# Shaping a nanobody against a DUF7716 protein

Our starting design is a 120-residue nanobody that has no reliable docked position on its target, a DUF7716 domain-containing protein from Eubacteriales. Every structure and binding outcome here is computed, and none is measured in an assay.

The target, possibly one domain of the protein: MELRKATTLREIFGYIRELYLTSGETAVYLDNGWCVYSADESLGLDSVCYADVYPDIDDDDNEIPSPFVTEHGLCLYATDENIQDTITGCLHQKSNASEEEMLQALEYYIENDTFMVLNP

The starting nanobody: QVQLQESGGGLVQPGGSLRLSCTASESISSRAIMGWYRQISGKERELVARISGNGINTDYSDSVKGRFTITRDNTKNTVYLQMNSLKRGDTAVYYCNAWSTGRGRVLDIWGQGTQVTVSS

Co-folded model of the target and the binder:
């Protein structure tokens, strides 16, 4: 995962799909330590977003964002595990799952803490 | 190791009803997708119904929509398939499946199957 580079969810989903298909599920989870950030609280597939490190946590359980996230006024959208679980879940159910289905499944996963059932 | 046990199969007349049950030998993650598949003699195993971990999101094959209902009771580690308006074409071995994924862990387990025969 390239950090602090302007990207989209479509590109991130495509990156994870390719990694899954060429190297398997274990390889997907080995590329970790990142979250997706955006200036907006909601994202479409082609909205601008960034990968960067997890925020630090202080002694009062306050999140301390990276300098890049703070400087660019970004908010955390999703963790690496949110995306990794979602994409692997979609591809297990439907090997040709679309990016639109992946976004719907990601939002479902974040809201419900469970996998969205896809239609074949 | 978790095991799935199907029950409730048998012989029924066309237009009749059966309720299948599938019980896990241990607690399964409430995030796991559970489902019913069937194998009609001489055909590949096919999806019948799937249900999300929280019991709300479902998917049915077109051949059973409106006739079959999948439900789930996580307190009993059990998934059910209510089969109404049975047709001779529903004759098959019915298999239960439980599936989940996560960092360092994949769950994909199948039951041994239960025979459903629709005959006059």
């Amino acid at each position: 995962m390239e950090l602090r580079k302007a990207t989209t969810l479509r590109e991130i989903f495509g990156y994870i799909r390719e990694l899954y298909l060429t190297s398997g599920e274990t390889a997907v989870y080995l590329d970790n330590g990142w979250c997706v950030y955006s200036a907006d609280e909601s994202l479409g597939l082609d909205s601008v977003c960034y990968a960067d490190v997890y925020p630090d946590i202080d002694d009062d359980d306050n999140e301390i964002p990276s300098p890049f996230v703070t400087e660019h006024g970004l908010c955390l959208y999703a963790t690496d595990e949110n995306i990794q679980d979602t994409i692997t879940g979609c591809l297990h159910q439907k090997s040709n799952a679309s990016e639109e289905e992946m976004l719907q499944a990601l939002e479902y996963y974040i809201e419900n803490d469970t996998f969205m059932v896809l239609n074949p | 190791q978790v095991q799935l046990q199907e029950s409730g199969g048998g012989l029924v007349q066309p237009g009749g009803s059966l309720r299948l049950s599938c019980t896990a030998s241990e607690s399964i993650s409430s995030r796991a997708i559970m489902g019913w598949y069937r194998q009609i003699s001489g055909k590949e195993r096919e999806l019948v119904a799937r249900i999300s971990g929280n019991g709300i999101n479902t998917d049915y094959s077109d051949s059973v929509k409106g006739r079959f209902t999948i439900t789930r009771d996580n307190t009993k580690n059990t998934v059910y398939l209510q089969m109404n308006s049975l047709k001779r074409g529903d004759t098959a071995v019915y298999y239960c499946n439980a599936w989940s994924t996560g960092r360092g862990r994949v769950l994909d387990i199948w039951g041994q199957g239960t025979q459903v025969t629709v005959s006059s």

Numbering runs sequentially along each chain, without an antibody scheme. All replacements are in the nanobody, and each mutant is built on and compared with the baseline, our best design so far.

## 1. D59S

We begin in CDR2, where D59 has no contacts we can trust. D59S is a predicted gain for binding and becomes the baseline. The nanobody now docks, with serine hydrogen-bonding to target N119 and the backbone of target L118. Shedding a negative charge plausibly helps against this acidic protein.

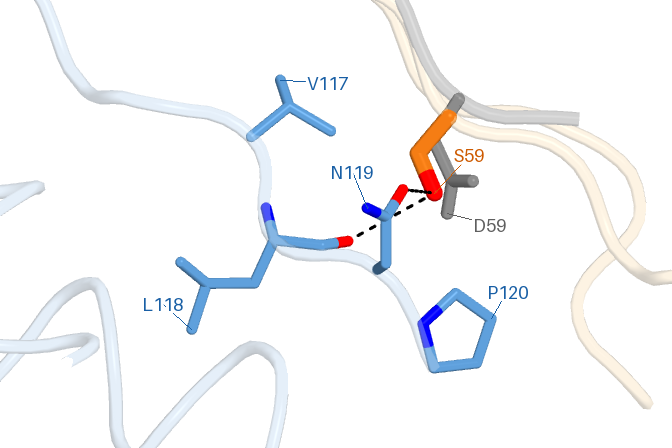
D59S beside target V117, L118, N119 and P120, with the old side chain gray, the new one orange and target residues blue. Throughout, dashed lines are the polar contacts of just the one model drawn; the discussion ignores those that don't recur across predictions.

## 2. W99Q

In CDR3, W99 rests against target T88, G89, H92 and F115 and hydrogen-bonds to H92. Relative to the baseline, W99Q probably binds far worse, so tryptophan stays. The docked position becomes uncertain. Glutamine can hydrogen-bond, but presumably cannot replace the broad ring surface.

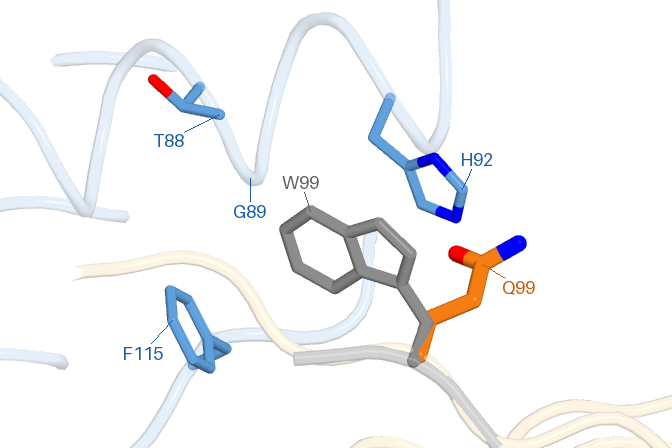
W99Q overlaid on the baseline pose, with target T88, G89, H92 and F115.

## 3. N57P

N57, in CDR2, lies against target Y108 and V117 and hydrogen-bonds to the V117 backbone. The binding prediction for N57P is a large loss, and we discard it. No dependable pose emerges. Proline lacks asparagine's polar groups and may also distort the loop.

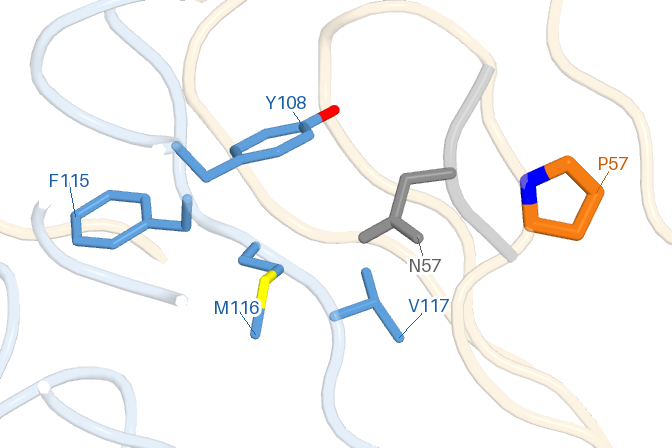
N57P overlaid on the baseline pose, with target Y108, F115, M116 and V117.

## 4. S52F+G102M

S52 in CDR2 grazes target Y108, F115 and V117, while G102 in CDR3 brushes target Y29 and D85. S52F+G102M is a large predicted loss for binding, and neither replacement is kept. The complex is no longer well defined. Phenylalanine may crowd a tight space, but we cannot separate its effect from methionine's.

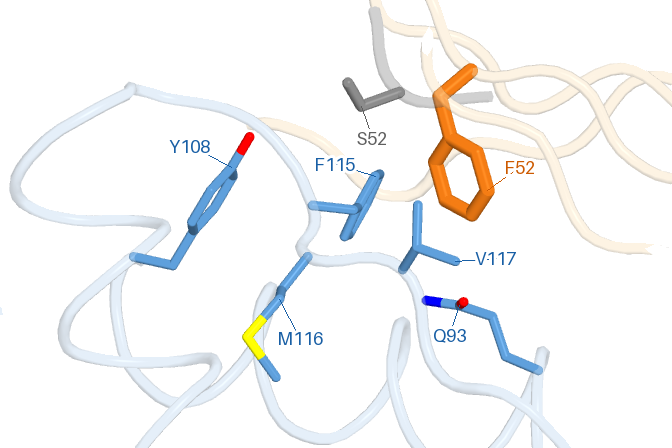
S52F near target Q93, Y108, F115, M116 and V117.

## 5. D108E

The nanobody's D108, in CDR3, makes no consistent contact with the target. D108E is expected to bind far worse than the baseline, so aspartate remains. Adding a single methylene leaves the docking unresolved. Contacts do not explain this, though aspartate might support the loop's shape.

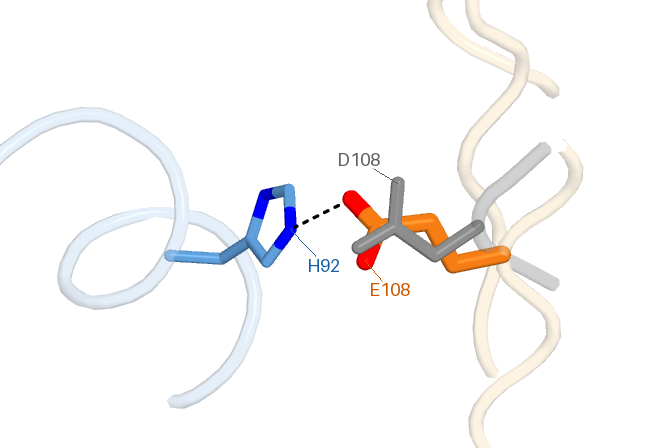
D108E near target H92.

## 6. R50M+S59L

In CDR2, R50 leans on target Q93 and V117, and S59 hydrogen-bonds to target L118 and N119. For R50M+S59L, the computed call is a large loss of binding, and we move on without it. There is no trustworthy pose. Both side chains lose their polar groups, and either change could be responsible.

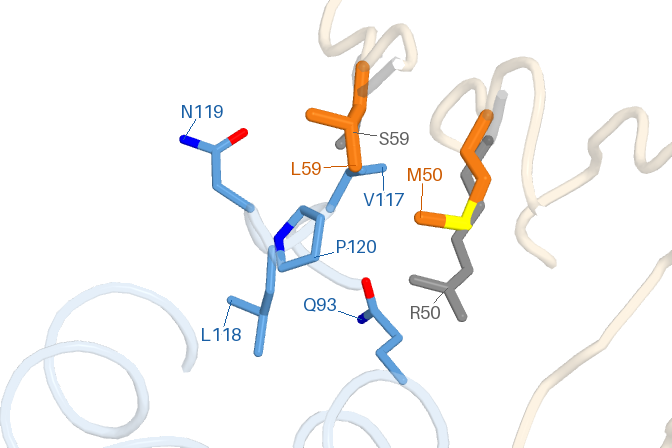
R50M+S59L with target Q93, V117, L118, N119 and P120.

## 7. G53D+S59G

G53, also in CDR2, just reaches target T114, and S59 again starts with its bonds to target L118 and N119. G53D+S59G is a predicted loss for binding, leaving the baseline unchanged.

Aspartate meets target T114 and hydrogen-bonds to it, but nanobody R31 loses its backbone bond to that residue. Glycine at 59 only skims target V117 and N119. The new bond apparently fails to repay these losses, though neither replacement is isolated.

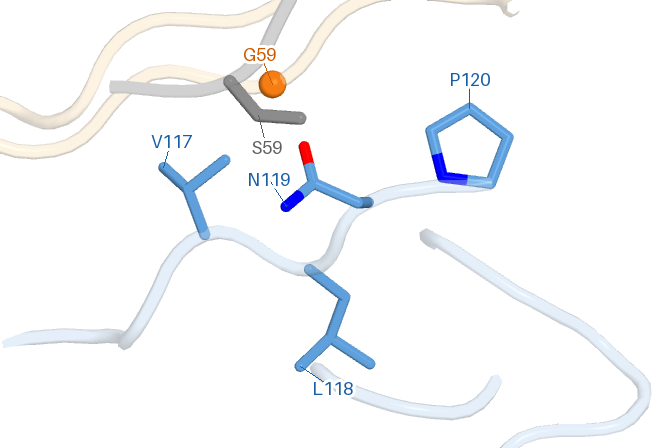
S59G beside target V117, L118, N119 and P120.

## 8. I51N

I51 in CDR2 has only glancing contact with target V117. Against the baseline, I51N probably binds far worse and is set aside. The nanobody cannot be placed reliably. This isoleucine usually faces a nanobody's core, so a polar substitute may unsettle the loop's support.

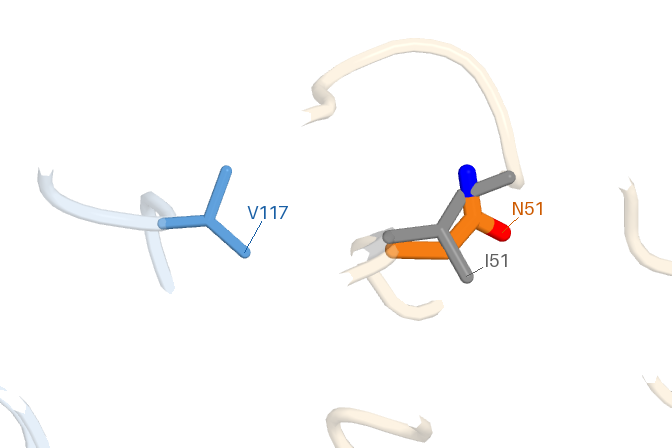
I51N near target V117.

## 9. W99L

We return to W99 and its contacts with target T88, G89, H92 and F115. The prediction for W99L is a large loss of binding, so tryptophan again stays. Docking becomes doubtful, as with glutamine. Hydrophobicity alone seems insufficient for a patch that suits a large ring able to donate a hydrogen bond.

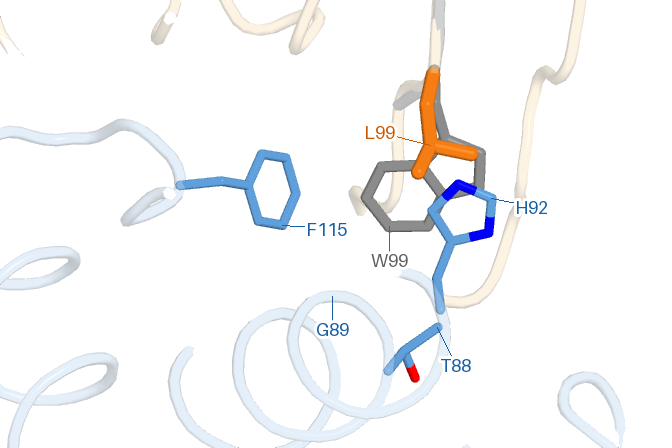
W99L overlaid on the baseline pose, with target T88, G89, H92 and F115.

## 10. S30L+V106T

S30 in CDR1 lightly touches target T114, and V106 in CDR3 lightly touches target E25. S30L+V106T is a large computed loss for binding, and we drop both. No convincing pose survives. Such faint contacts explain little, and we cannot tell which replacement matters.

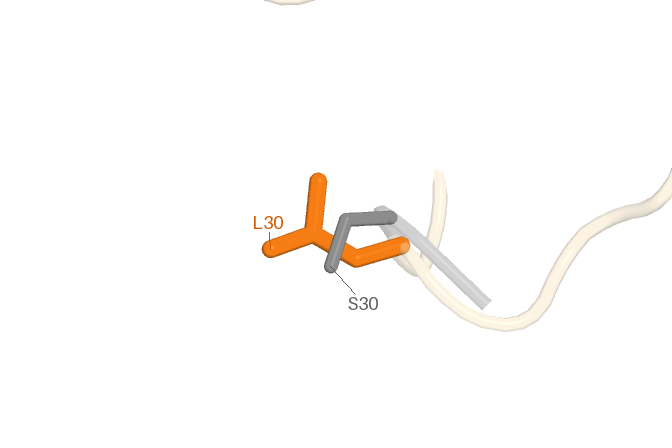
S30L overlaid on the baseline pose, with no target residue close enough to draw.

## 11. S59I

Now S59, bonded to target L118 and N119, changes alone. Relative to the baseline, S59I probably binds about the same, and we retain serine.

Isoleucine settles against target V117, L118 and N119. Nanobody R50 picks up a hydrogen bond to the target L118 backbone, the backbone of nanobody Y60 bonds to target N119, and nanobody V106 presses closer to target E25. These gains seem to offset serine's missing bonds.

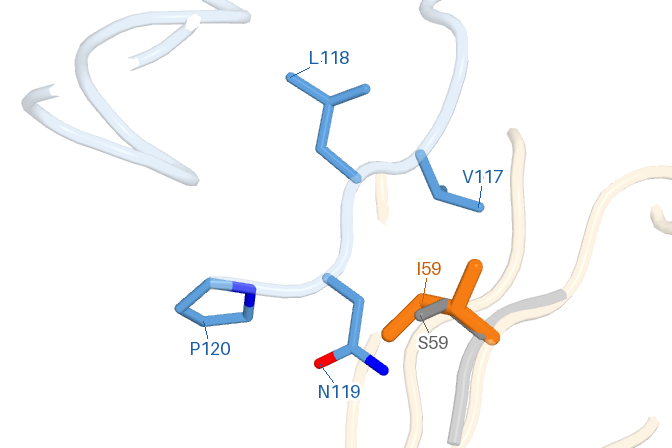
S59I beside target V117, L118, N119 and P120.

## 12. R103G

R103 in CDR3 lies against target Y29 and E81 and forms salt bridges with target D80 and E81. The predicted binding call for R103G is a gain, giving us a new baseline.

Glycine only grazes target Y29, E81 and D85, and nanobody N57 loses its packing against target Y108. The contacts do not explain the improvement. Perhaps a flexible glycine lets the loop sit more comfortably.

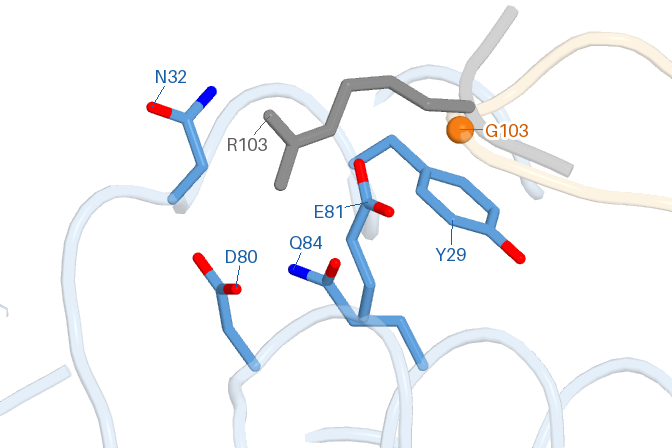
R103G with target Y29, N32, D80, E81 and Q84.

## 13. S100D+T101P

In CDR3, S100 brushes target F115, while T101 hydrogen-bonds to target E25 and nestles against target T88 and F115. S100D+T101P is a large predicted loss for binding and goes no further.

Both new residues still reach target F115, but proline loses the E25 bond and T88 contact. Nanobody W99 comes away from target T88 and F115, and nanobody R50 loses a bond to the target Q93 backbone. Nanobody R31 gains packing with target T114 and F115, as does nanobody I33 with target V117. Together, the replacements probably disturb how CDR3 seats its tryptophan.

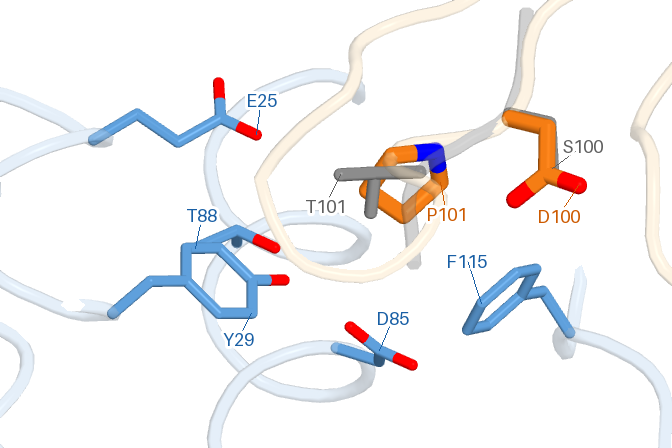
S100D+T101P with target E25, Y29, D85, T88 and F115.

## 14. I33L+G102R

I33 in CDR1 sits against target Q93 and F115, and G102 in CDR3 just meets target D85. I33L+G102R is expected to bind better than the baseline, and both replacements carry forward.

Leucine keeps the same partners, while arginine forms a salt bridge with target D113. Nanobody R31 gains a bond to that residue's backbone. Nanobody N57 trades its bond to the target V117 backbone for bonding and packing with target Y108, and nanobody R50 loses its bond to the target Q93 backbone. The charge pairing is an attractive explanation, but leucine may contribute too.

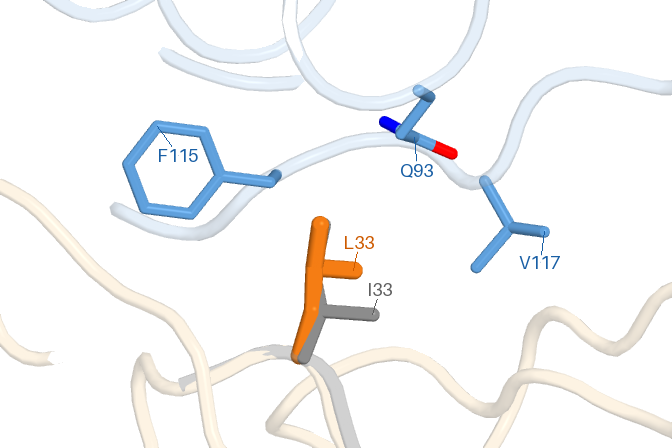
I33L beside target Q93, F115 and V117.

## 15. R31E

R31 in CDR1 lies along target Y109, D113 and F115. It hydrogen-bonds to Y109 and the D113 backbone, forms a salt bridge with D113, and bonds to target T114 through its own backbone. The computed call for R31E is a loss of binding, so the baseline stands.

Glutamate holds on to target T114 but puts a negative charge near target D113. Nanobody G53 gains a backbone bond to target T114, and nanobody N57 swaps its contacts with target Y108 for a bond to the target V117 backbone. Repulsion and lost aromatic contacts probably outweigh these additions.

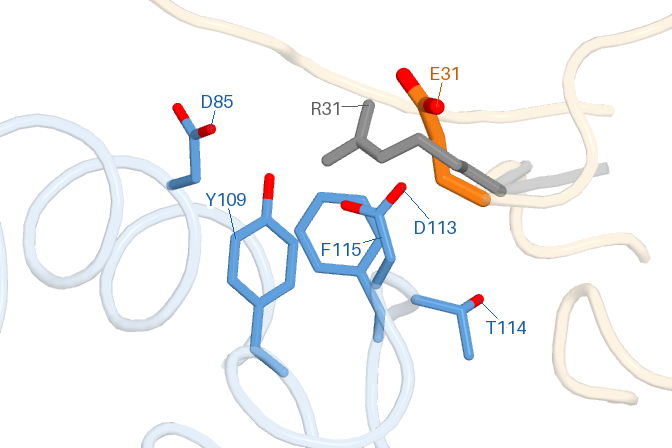
R31E with target D85, Y109, D113, T114 and F115.

## 16. R31H

We start again from R31, engaged with target Y109, D113, T114 and F115. R31H is a predicted gain for binding, and we keep it.

Histidine gives up the salt bridge but fits against target Y109 and F115, preserving the backbone bond to target T114. Nanobody S52 now bonds to target Y108, and the nanobody G53 backbone to target T114. Nanobody N57 shifts its bond from target Y108 to the target V117 backbone. A compact, mostly neutral ring plausibly suits these aromatic neighbours, especially with nanobody R102 already pairing with target D113.

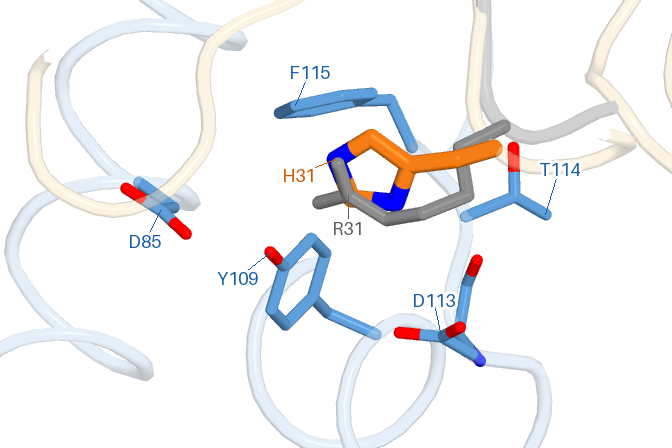
R31H with target D85, Y109, D113, T114 and F115.

## What this target wants

Our best design is R31H+I33L+D59S+G102R+R103G. It has a confidently modelled interface and is predicted to bind far better than the start.

Its sequence: QVQLQESGGGLVQPGGSLRLSCTASESISSHALMGWYRQISGKERELVARISGNGINTSYSDSVKGRFTITRDNTKNTVYLQMNSLKRGDTAVYYCNAWSTRGGRVLDIWGQGTQVTVSS

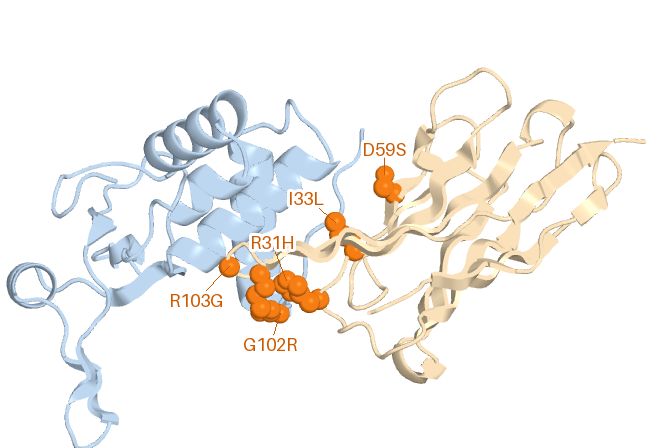
The final complex, with the target pale blue, the nanobody pale orange and side chains that differ from the start as orange spheres.

The predictions favor surrounding target F115 with nanobody H31, L33, W99 and T101. Position 99 wants tryptophan's broad ring against the helix bearing target T88, G89 and H92. Position 31 does best with histidine beside target Y109, and 33 supplies a hydrophobic side chain.

Around that centre, the favored design has small polar residues in CDR2. Nanobody S52 and N54 bond to target Y108, N57 to the target V117 backbone, and S59 to target N119, although isoleucine serves about equally at 59. Nanobody R50 rests against target Q93 and V117, and the nanobody backbone at 30, 31 and 53 holds target T114. In CDR3, T101 bonds to target E25 and Y29, R102 pairs with target D113, and the G103 backbone bonds to target D85.

The predictions disfavor acids at nanobody positions 31 and 59, proline at 57, and glutamine or leucine at 99. They also favor preserving nanobody I51 and D108, despite their sparse contacts. Finally, they do not reward every salt bridge to this acidic target: at nanobody positions 31 and 103, a smaller residue is preferred to an arginine that makes one.